The target is a VOC domain-containing protein, with this sequence: MIGQLHSVVIDAPDAYALATFYADLLGMEVSKGSPGDDWVVVTGQGYRLAFQQAPDLRPPDWPDRERPQQFHLDVRVADIGEAEPKALALGARKLPGGGGDFRVYADPVGHPFCLVWDAA

The starting antibody Fv has these heavy and light chains: VH: QVQLVQSGAEVKKPGASVKVSCKAFGYTFTDYTMHWVRQAPGQGLEWVGWIISNIDYERYAQKFQGRVTMTRDTSISTAYMELSRLRSDDTAVYYCARSDEENFYALDSWGQGTMVTVSS VL: DIQMTQSPSSVSASVGDRVTIACQASQYGYFYLNWYQQRPGKAPQLLIYATDNLESGVPSRFSGSGSGTDFTLTINSLQPEDFATYYCQQFYATGYTFGGGTKLEIK

Here is the predicted structure of the unmutated complex.
Amino acid sequence: MIGQLHSVVIDAPDAYALATFYADLLGMEVSKGSPGDDWVVVTGQGYRLAFQQAPDLRPPDWPDRERPQQFHLDVRVADIGEAEPKALALGARKLPGGGGDFRVYADPVGHPFCLVWDAA
Amino acid sequence: QVQLVQSGAEVKKPGASVKVSCKAFGYTFTDYTMHWVRQAPGQGLEWVGWIISNIDYERYAQKFQGRVTMTRDTSISTAYMELSRLRSDDTAVYYCARSDEENFYALDSWGQGTMVTVSS
Amino acid sequence: DIQMTQSPSSVSASVGDRVTIACQASQYGYFYLNWYQQRPGKAPQLLIYATDNLESGVPSRFSGSGSGTDFTLTINSLQPEDFATYYCQQFYATGYTFGGGTKLEIK
Repeated sequence: MIGQLHSVVIDAPDAYALATFYADLLGMEVSKGSPGDDWVVVTGQGYRLAFQQAPDLRPPDWPDRERPQQFHLDVRVADIGEAEPKALALGARKLPGGGGDFRVYADPVGHPFCLVWDAA
Repeated sequence: QVQLVQSGAEVKKPGASVKVSCKAFGYTFTDYTMHWVRQAPGQGLEWVGWIISNIDYERYAQKFQGRVTMTRDTSISTAYMELSRLRSDDTAVYYCARSDEENFYALDSWGQGTMVTVSS
Repeated sequence: DIQMTQSPSSVSASVGDRVTIACQASQYGYFYLNWYQQRPGKAPQLLIYATDNLESGVPSRFSGSGSGTDFTLTINSLQPEDFATYYCQQFYATGYTFGGGTKLEIK
């Protein structure tokens, strides 16, 4: 073992705005940063996400190949019927490519992520 | 056709509460988010909050936290906004309006408005 | 929170004129800047969503543009029914913010 995972860093045109989306989505808190800051940190549940200002971000073309995503978050939910309406209200948009136990979304700035659950 | 029909005008004394209703027609009520927006006489638009229609999940503007409660009754396709501890500067027309992610969170249909007058 | 600054606060123009209304956000927002028209005594109506998409039934003389923090609504060849108040609105940090409005009056 050389090291331990410290954080995942996500680019956003507005770091604080995207940080608040993920804090609400995950039930975590903004622990560092304010509106307008170029670096914002969200912590909770033993995880650390950081958000880095990238004013010129060009989001991935899911599921297109011209600007493919490189990484995404899988977010485990207990009940997709309750989770999806909440995610959409917070600023997510539904994307194609889901299956029987996951659905694909764009976050408010266009990064793909999945809601995942245990199929009944 | 999509239609949002609001309850009638209200006259209240300072310190009272008001509950305004918004009944939806011509669309699947549970697929949308319902917003409340107010407009004081001669003034601009001010967002009060939203509630998703499917389940109890809501956000309020900071100015109204602790004084506003939004609810809905899916059996009659009706959303409600209750504002408590009324004061004279709460005098306004209160609109309901709907959104979803397909129109990028735009308010694509509006109720006719409900005048709430708070007179001392 | 984000502030939406509209300019001008009012403008006088004649039928047939071209008018441009500006909206500036205090922060980079999402791409969800929307425009509404409110005629006197009426509820607002959606004109443009997501910066430059016309709502169904909106005449092509209306157009939207912008990026980042700077957005514009343009009305080409004003008609009598276009004299109204116009609002921009942005979805930001799970909340909504309206601009202060621009009143378009007949000269």

Every structure and binding effect here is computed, and none is measured.

We begin with heavy Ile55Leu, Phe104Leu and Tyr105Val, numbering sequentially along each chain. Heavy Ile55 rests against target Glu82 and Lys86, and heavy Phe104 against target Arg93. Heavy Tyr105 covers target Gly91 and hydrogen-bonds to the target backbone at Leu88 and Ala92. Applied to this binder, the edits are predicted to be highly detrimental to binding. The variant has no reliable placement on the target. Valine cannot make tyrosine's side-chain hydrogen bonds, which is one plausible cause. The starting design remains our parent, meaning the best design so far, on which the next edits are made.

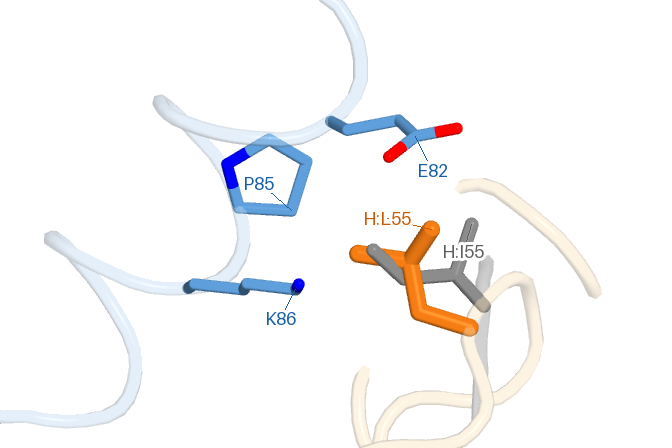
Heavy Ile55Leu near target Glu82, Pro85 and Lys86, with the old side chain gray, the new one orange and target residues blue. These views use one predicted model apiece and draw its polar contacts as dashes; only those that persist from model to model count as bonds in the text.

Next come heavy Phe104Ser, at the ring touching target Arg93, and light Thr94Ala, at a residue touching target Leu90. The model suggests that this pair leaves affinity higher than before. The serine makes no lasting contact, the alanine still meets Leu90, and light Tyr30 lets go of target Ala17 and Pro108. A small nonpolar group may suit the leucine better, though the contacts don't really explain the gain. The ring at heavy 104 does appear dispensable. This variant becomes the parent.

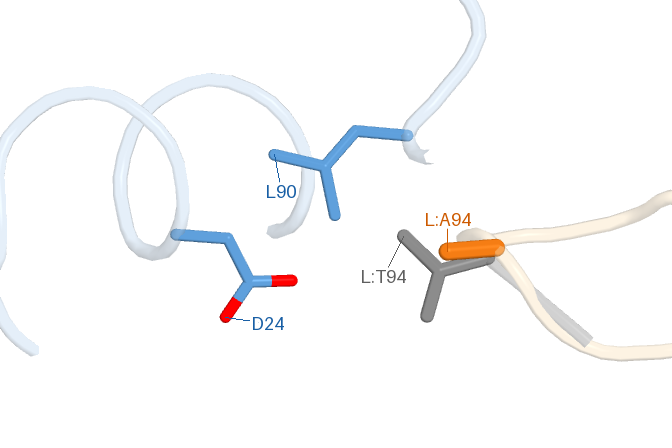
Light Thr94Ala, with target Asp24 and Leu90.

Now take heavy Ile55Val, beside target Glu82 and Lys86, with light Phe91Asn and Tyr92Phe. Light Phe91 lies on target Leu90 and Gly91, while light Tyr92 touches target Asp14 and Ala17 and hydrogen-bonds to the aspartate. The modeling suggests that these edits, versus the parent, greatly loosen binding. No dependable pose emerges. Removing a hydrophobic ring and a hydrogen-bonding hydroxyl side by side may undermine this light-chain loop.

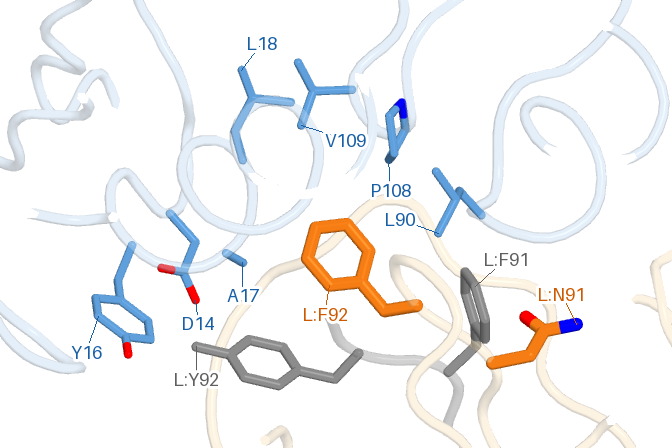
Light Tyr92Phe and Phe91Asn among target residues including Asp14, Ala17 and Leu90.

Suppose light Tyr92Phe, at that bond to target Asp14, comes with heavy Thr33Tyr and Trp50Leu. Heavy Trp50 presses on target Ala89, which heavy Thr33 only grazes. This combination is predicted to be very harmful to binding, and the model cannot place it with confidence. Perhaps the space around the small alanine tolerates neither a lost tryptophan nor an added tyrosine, but the missing hydroxyl could also contribute.

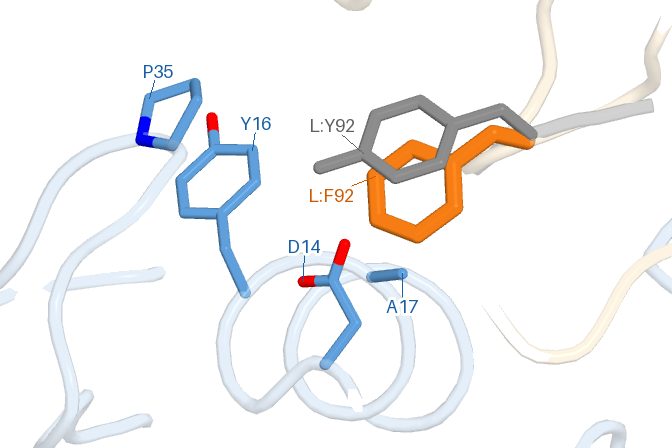
Light Tyr92Phe laid onto the parent's pose, with target Asp14, Tyr16, Ala17 and Pro35.

Consider heavy Ile52Met and Arg59Lys. The isoleucine sits against Pro85, Lys86 and Ala89 on a target helix, and the arginine forms a salt bridge with target Asp24. The model suggests that affinity ends up lower than before. Lysine keeps the bridge, but methionine misses Ala89. Heavy Tyr105 also comes off target Gly91, while light Tyr30 regains target Pro108. A branched side chain may fit this helix better than a flexible one, although lysine could also be a poorer partner for the aspartate.

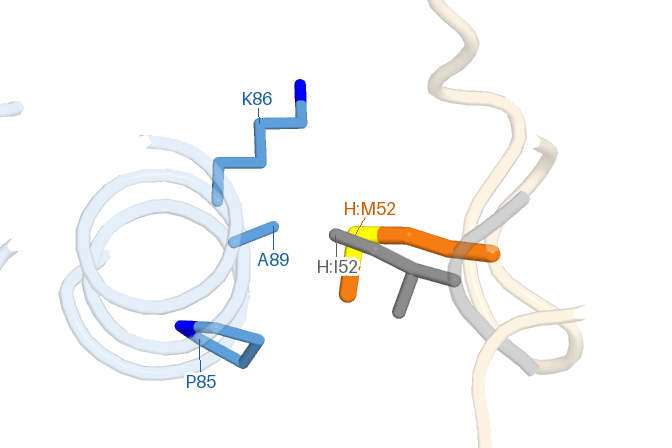
Heavy Ile52Met beside target Pro85, Lys86 and Ala89.

The next variant combines heavy Trp50Ala and Ile52Glu with light Gly29Val. Both heavy residues meet the target helix at Ala89, and the light glycine has no regular partner. Relative to the parent, modeled binding loosens sharply. With no trustworthy pose, we can only infer why: alanine removes a broad nonpolar surface, and glutamate puts a charge where hydrocarbon was packed. The valine might also strain its loop.

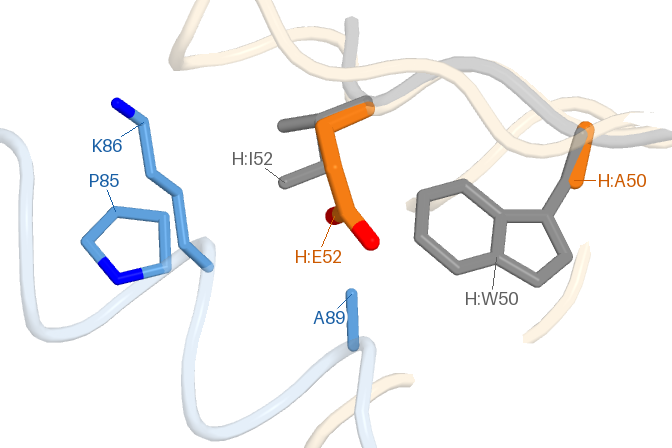
Heavy Ile52Glu and Trp50Ala laid onto the parent's pose, with target Pro85, Lys86 and Ala89.

What about heavy Glu101Met with light Tyr28Leu? In the parent, the glutamate touches target Leu88 and the tyrosine touches target Pro13. Applied to this binder, the pair is predicted to be roughly neutral for binding. Methionine meets target Ala89 instead, leucine meets target Pro55, and light Tyr30 picks up target Pro108. This looks like an even exchange of small contacts, and the parent stays.

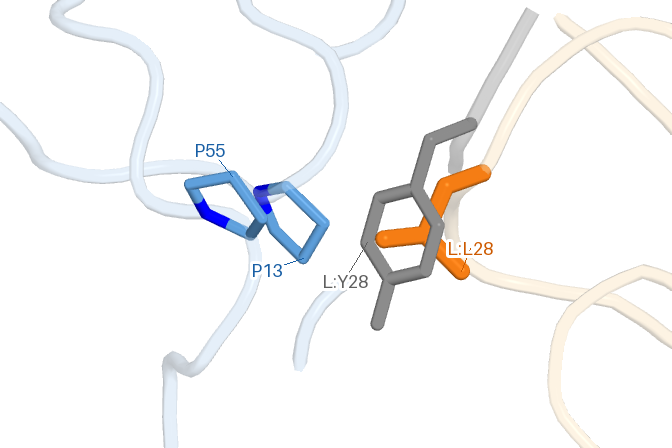
Light Tyr28Leu, with target Pro13 and Pro55.

At the same positions, facing target Leu88 and Pro13, we now have heavy Glu101Leu and light Tyr28Glu. The model suggests that they leave affinity about where it was. The leucine reaches target Pro85, Leu88 and Ala89, heavy Glu102 gains a salt bridge to target Lys94, and light Tyr30 again meets target Pro108. The new light glutamate merely brushes target Asp14. Bringing two acids together may offset the added packing. Neither edit is kept.

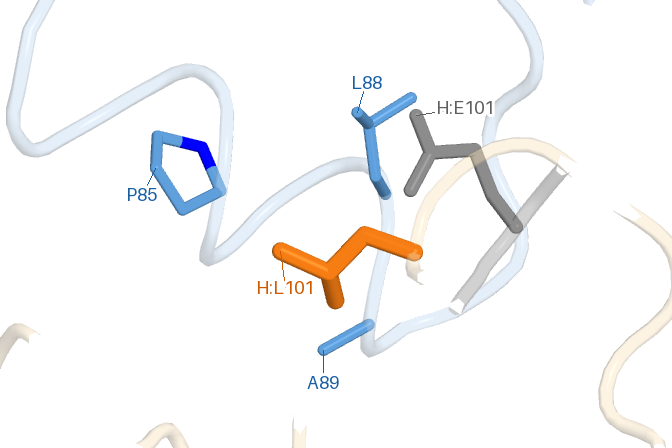
Heavy Glu101Leu near target Pro85, Leu88 and Ala89, with the parent laid onto the variant's pose.

Then we have heavy Asn54Ser and light Phe91Gln. The asparagine skims target Gly81 and Pro85, and the phenylalanine covers target Leu90 and Gly91. The modeled complex suggests that these edits, versus the parent, loosen binding. The binder shifts, with the glutamine hydrogen-bonding to target Arg93 and light Ala94 making a backbone-to-backbone bond with target Leu90. But light Tyr92 loses target Asp14, heavy Tyr105 leaves target Gly91, and heavy Glu102 approaches the like-charged target Glu84. The ring may help seat both chains in a way that new polar bonds cannot replace.

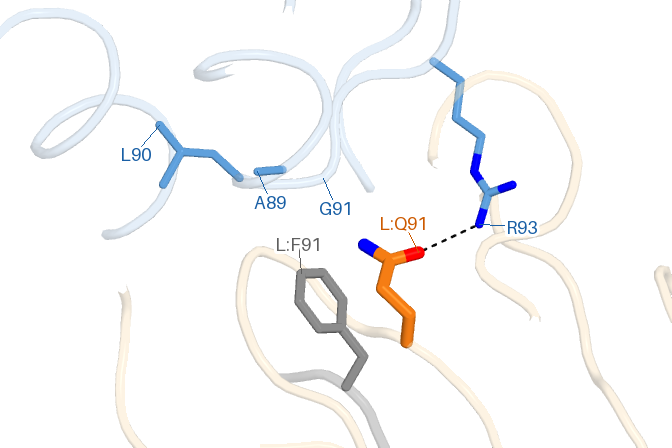
Light Phe91Gln, with target Ala89, Leu90, Gly91 and Arg93.

Now come heavy Ile55Val, Glu58Lys and Glu101Leu. Heavy Ile55 touches target Glu82 and Lys86, heavy Glu58 has no stable contact, and heavy Glu101 touches target Leu88. Together, the edits are predicted to be beneficial for binding. Valine keeps both contacts, lysine finds no partner, and leucine spans target Leu88 and Ala89. Heavy Glu102 now lies against target Lys94 and forms a salt bridge with it, despite nearing target Glu84.

Leucine plausibly suits that nonpolar patch, but it brought no net gain alongside light Tyr28Glu, so we can't give it sole credit. A less negative binder may also sit more easily near the target's acids. All three edits pass into the new parent.

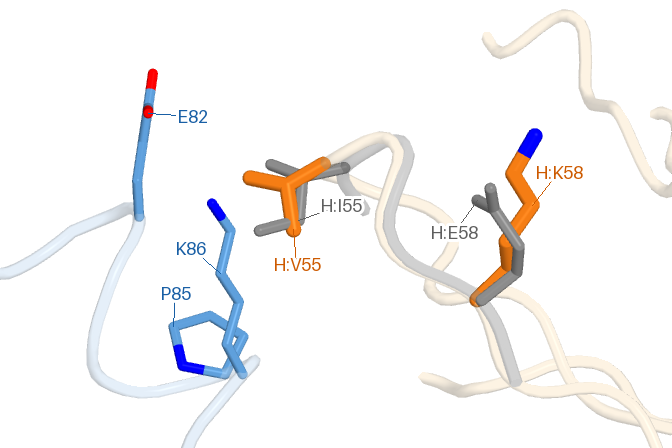
Heavy Ile55Val and Glu58Lys, with target Glu82, Pro85 and Lys86.

On this parent, take heavy Tyr105His and Ala106Val with light Phe91Asn. The tyrosine bonds to the target backbone at Leu88 and Ala92, the phenylalanine meets target Leu90, and both touch target Gly91. The alanine has no steady partner. The model suggests that affinity falls far below the parent's, and it finds no convincing pose. A likely reason is that both rings holding the end of the target helix are replaced at once by shorter, more polar groups.

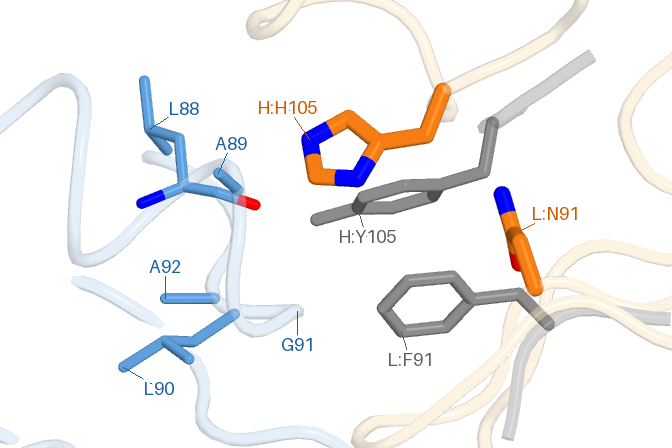
Heavy Tyr105His and light Phe91Asn around the target stretch from Leu88 to Ala92.

Another variant carries heavy Thr33Ile and Asn103Ile with light Tyr92Phe. Neither heavy residue consistently touches the target, whereas the tyrosine contacts target Asp14 and Ala17. The modeled complex suggests looser binding than the parent's. Phenylalanine keeps the packing but loses the hydrogen bond to Asp14. Heavy Ile33 gains target Ala89, light Tyr30 gains target Pro108 and Val109, and heavy Ile103 stays unengaged. The lost bond is the most visible explanation, though it isn't isolated.

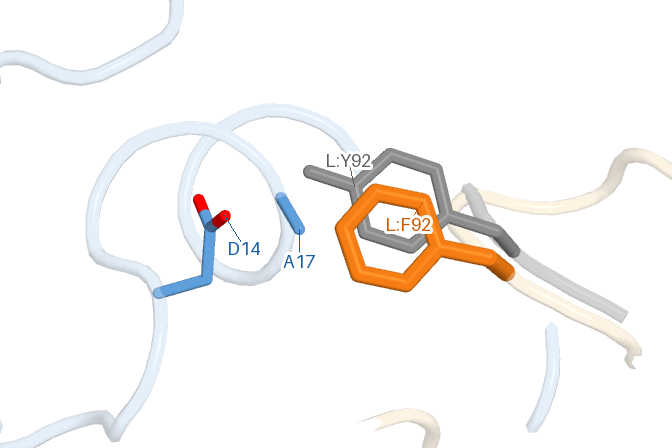
Light Tyr92Phe beside target Asp14 and Ala17.

Next, heavy Val55Ile comes with light Tyr32Asp. The valine touches target Glu82 and Lys86, and the tyrosine both leans on and hydrogen-bonds to target Arg93. Applied to this binder, the pair is predicted to be detrimental to binding. Isoleucine keeps the same neighbors, but aspartate fails to engage Arg93, and heavy Tyr105 slips off target Gly91. Despite its complementary charge, aspartate is probably too short to do the tyrosine's job. The return to isoleucine may cost something too.

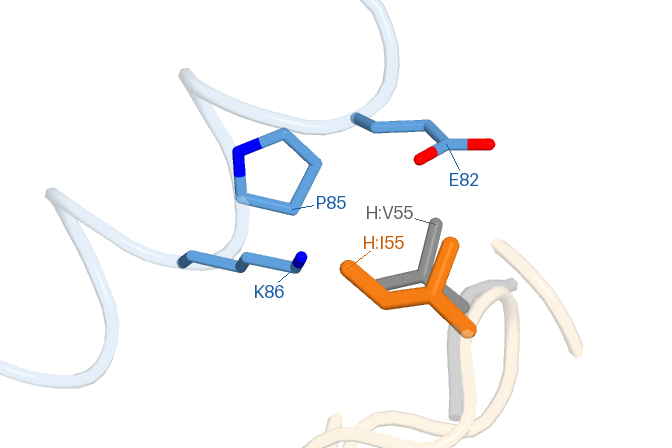
Heavy Val55Ile, with target Glu82, Pro85 and Lys86.

Consider heavy Ile52Val with light Phe91Asn and Tyr92Phe. The isoleucine meets target Pro85, Lys86 and Ala89, the phenylalanine target Leu90 and Gly91, and the tyrosine target Asp14 and Ala17. The model suggests that these edits leave affinity much lower than before, with the pose unresolved. We saw this light-chain pair give the same result with a different heavy edit, which casts suspicion on the pair without clearing the valine.

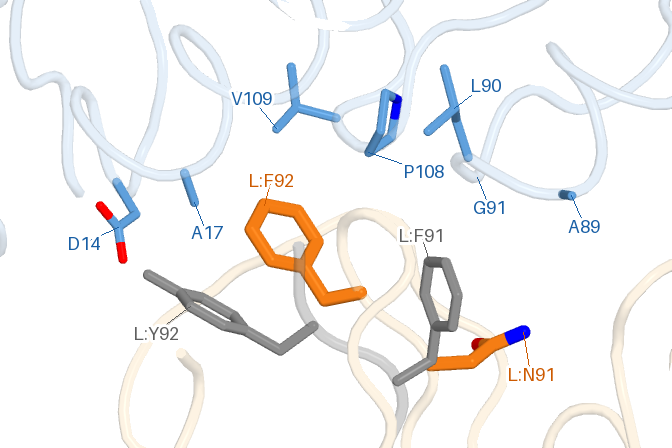
Light Tyr92Phe and Phe91Asn, with target residues including Asp14, Ala17, Leu90 and Gly91.

Now pair heavy Thr33Ile with heavy Ala106Val, where neither old residue holds a steady contact. The modeled complex suggests that binding is essentially unchanged from the parent. The isoleucine reaches target Ala89 and the valine stays unengaged, while heavy Leu101 loses target Leu88 and Ala89. Heavy Ser104 takes over the bond to the backbone of target Leu88 from heavy Tyr105, which gains one to the backbone of target Gly91. Light Tyr30 adds target Pro108. Gains and losses seem to cancel, so the parent stays. It also seems less likely that these two edits caused the earlier losses in which they took part.

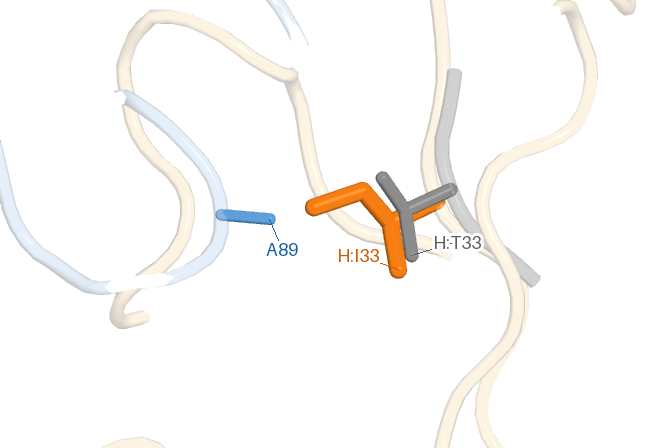
Heavy Thr33Ile beside target Ala89.

The best design overall therefore carries heavy Ile55Val, Glu58Lys, Glu101Leu and Phe104Ser, with light Thr94Ala. It is predicted to bind far better than the starting design, with moderate confidence in the modeled interface.

Here is its sequence: VH: QVQLVQSGAEVKKPGASVKVSCKAFGYTFTDYTMHWVRQAPGQGLEWVGWIISNVDYKRYAQKFQGRVTMTRDTSISTAYMELSRLRSDDTAVYYCARSDLENSYALDSWGQGTMVTVSS VL: DIQMTQSPSSVSASVGDRVTIACQASQYGYFYLNWYQQRPGKAPQLLIYATDNLESGVPSRFSGSGSGTDFTLTINSLQPEDFATYYCQQFYAAGYTFGGGTKLEIK

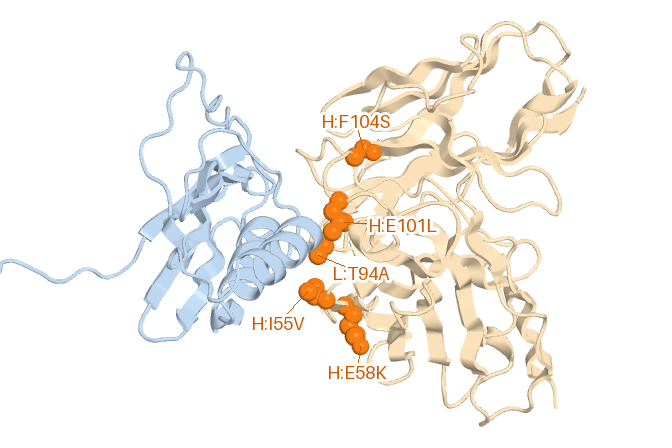
The whole final complex, with the target pale blue, the binder pale orange and the side chains that differ from the start as orange spheres.

So what does this target want? The predictions favor nonpolar cover for its helix from Glu82 to Leu90, supplied by aromatic heavy Trp50 and Tyr57, branched heavy Ile52, Val55 and Leu101, and a small light Ala94. Where that helix ends, they favor two rings: light Phe91 for packing, and heavy Tyr105 for packing and hydrogen bonds to the target backbone.

Around this core, they favor polar groups with enough reach. Light Tyr92 bonds to target Asp14 and light Tyr32 to target Arg93, while salt bridges join heavy Arg59 to target Asp24 and heavy Glu102 to target Lys94. Heavy 104 can be small, and light 28 and heavy 101 appear tolerant of change.

Because the edits always come in groups, each preference is an inference. With that caution, the predictions argue against shrinking heavy Trp50, putting a charged or flexible side chain at heavy 52, replacing heavy Tyr105, making light 91 polar, removing the hydroxyl of light Tyr92, or trading light Tyr32 for a short acid.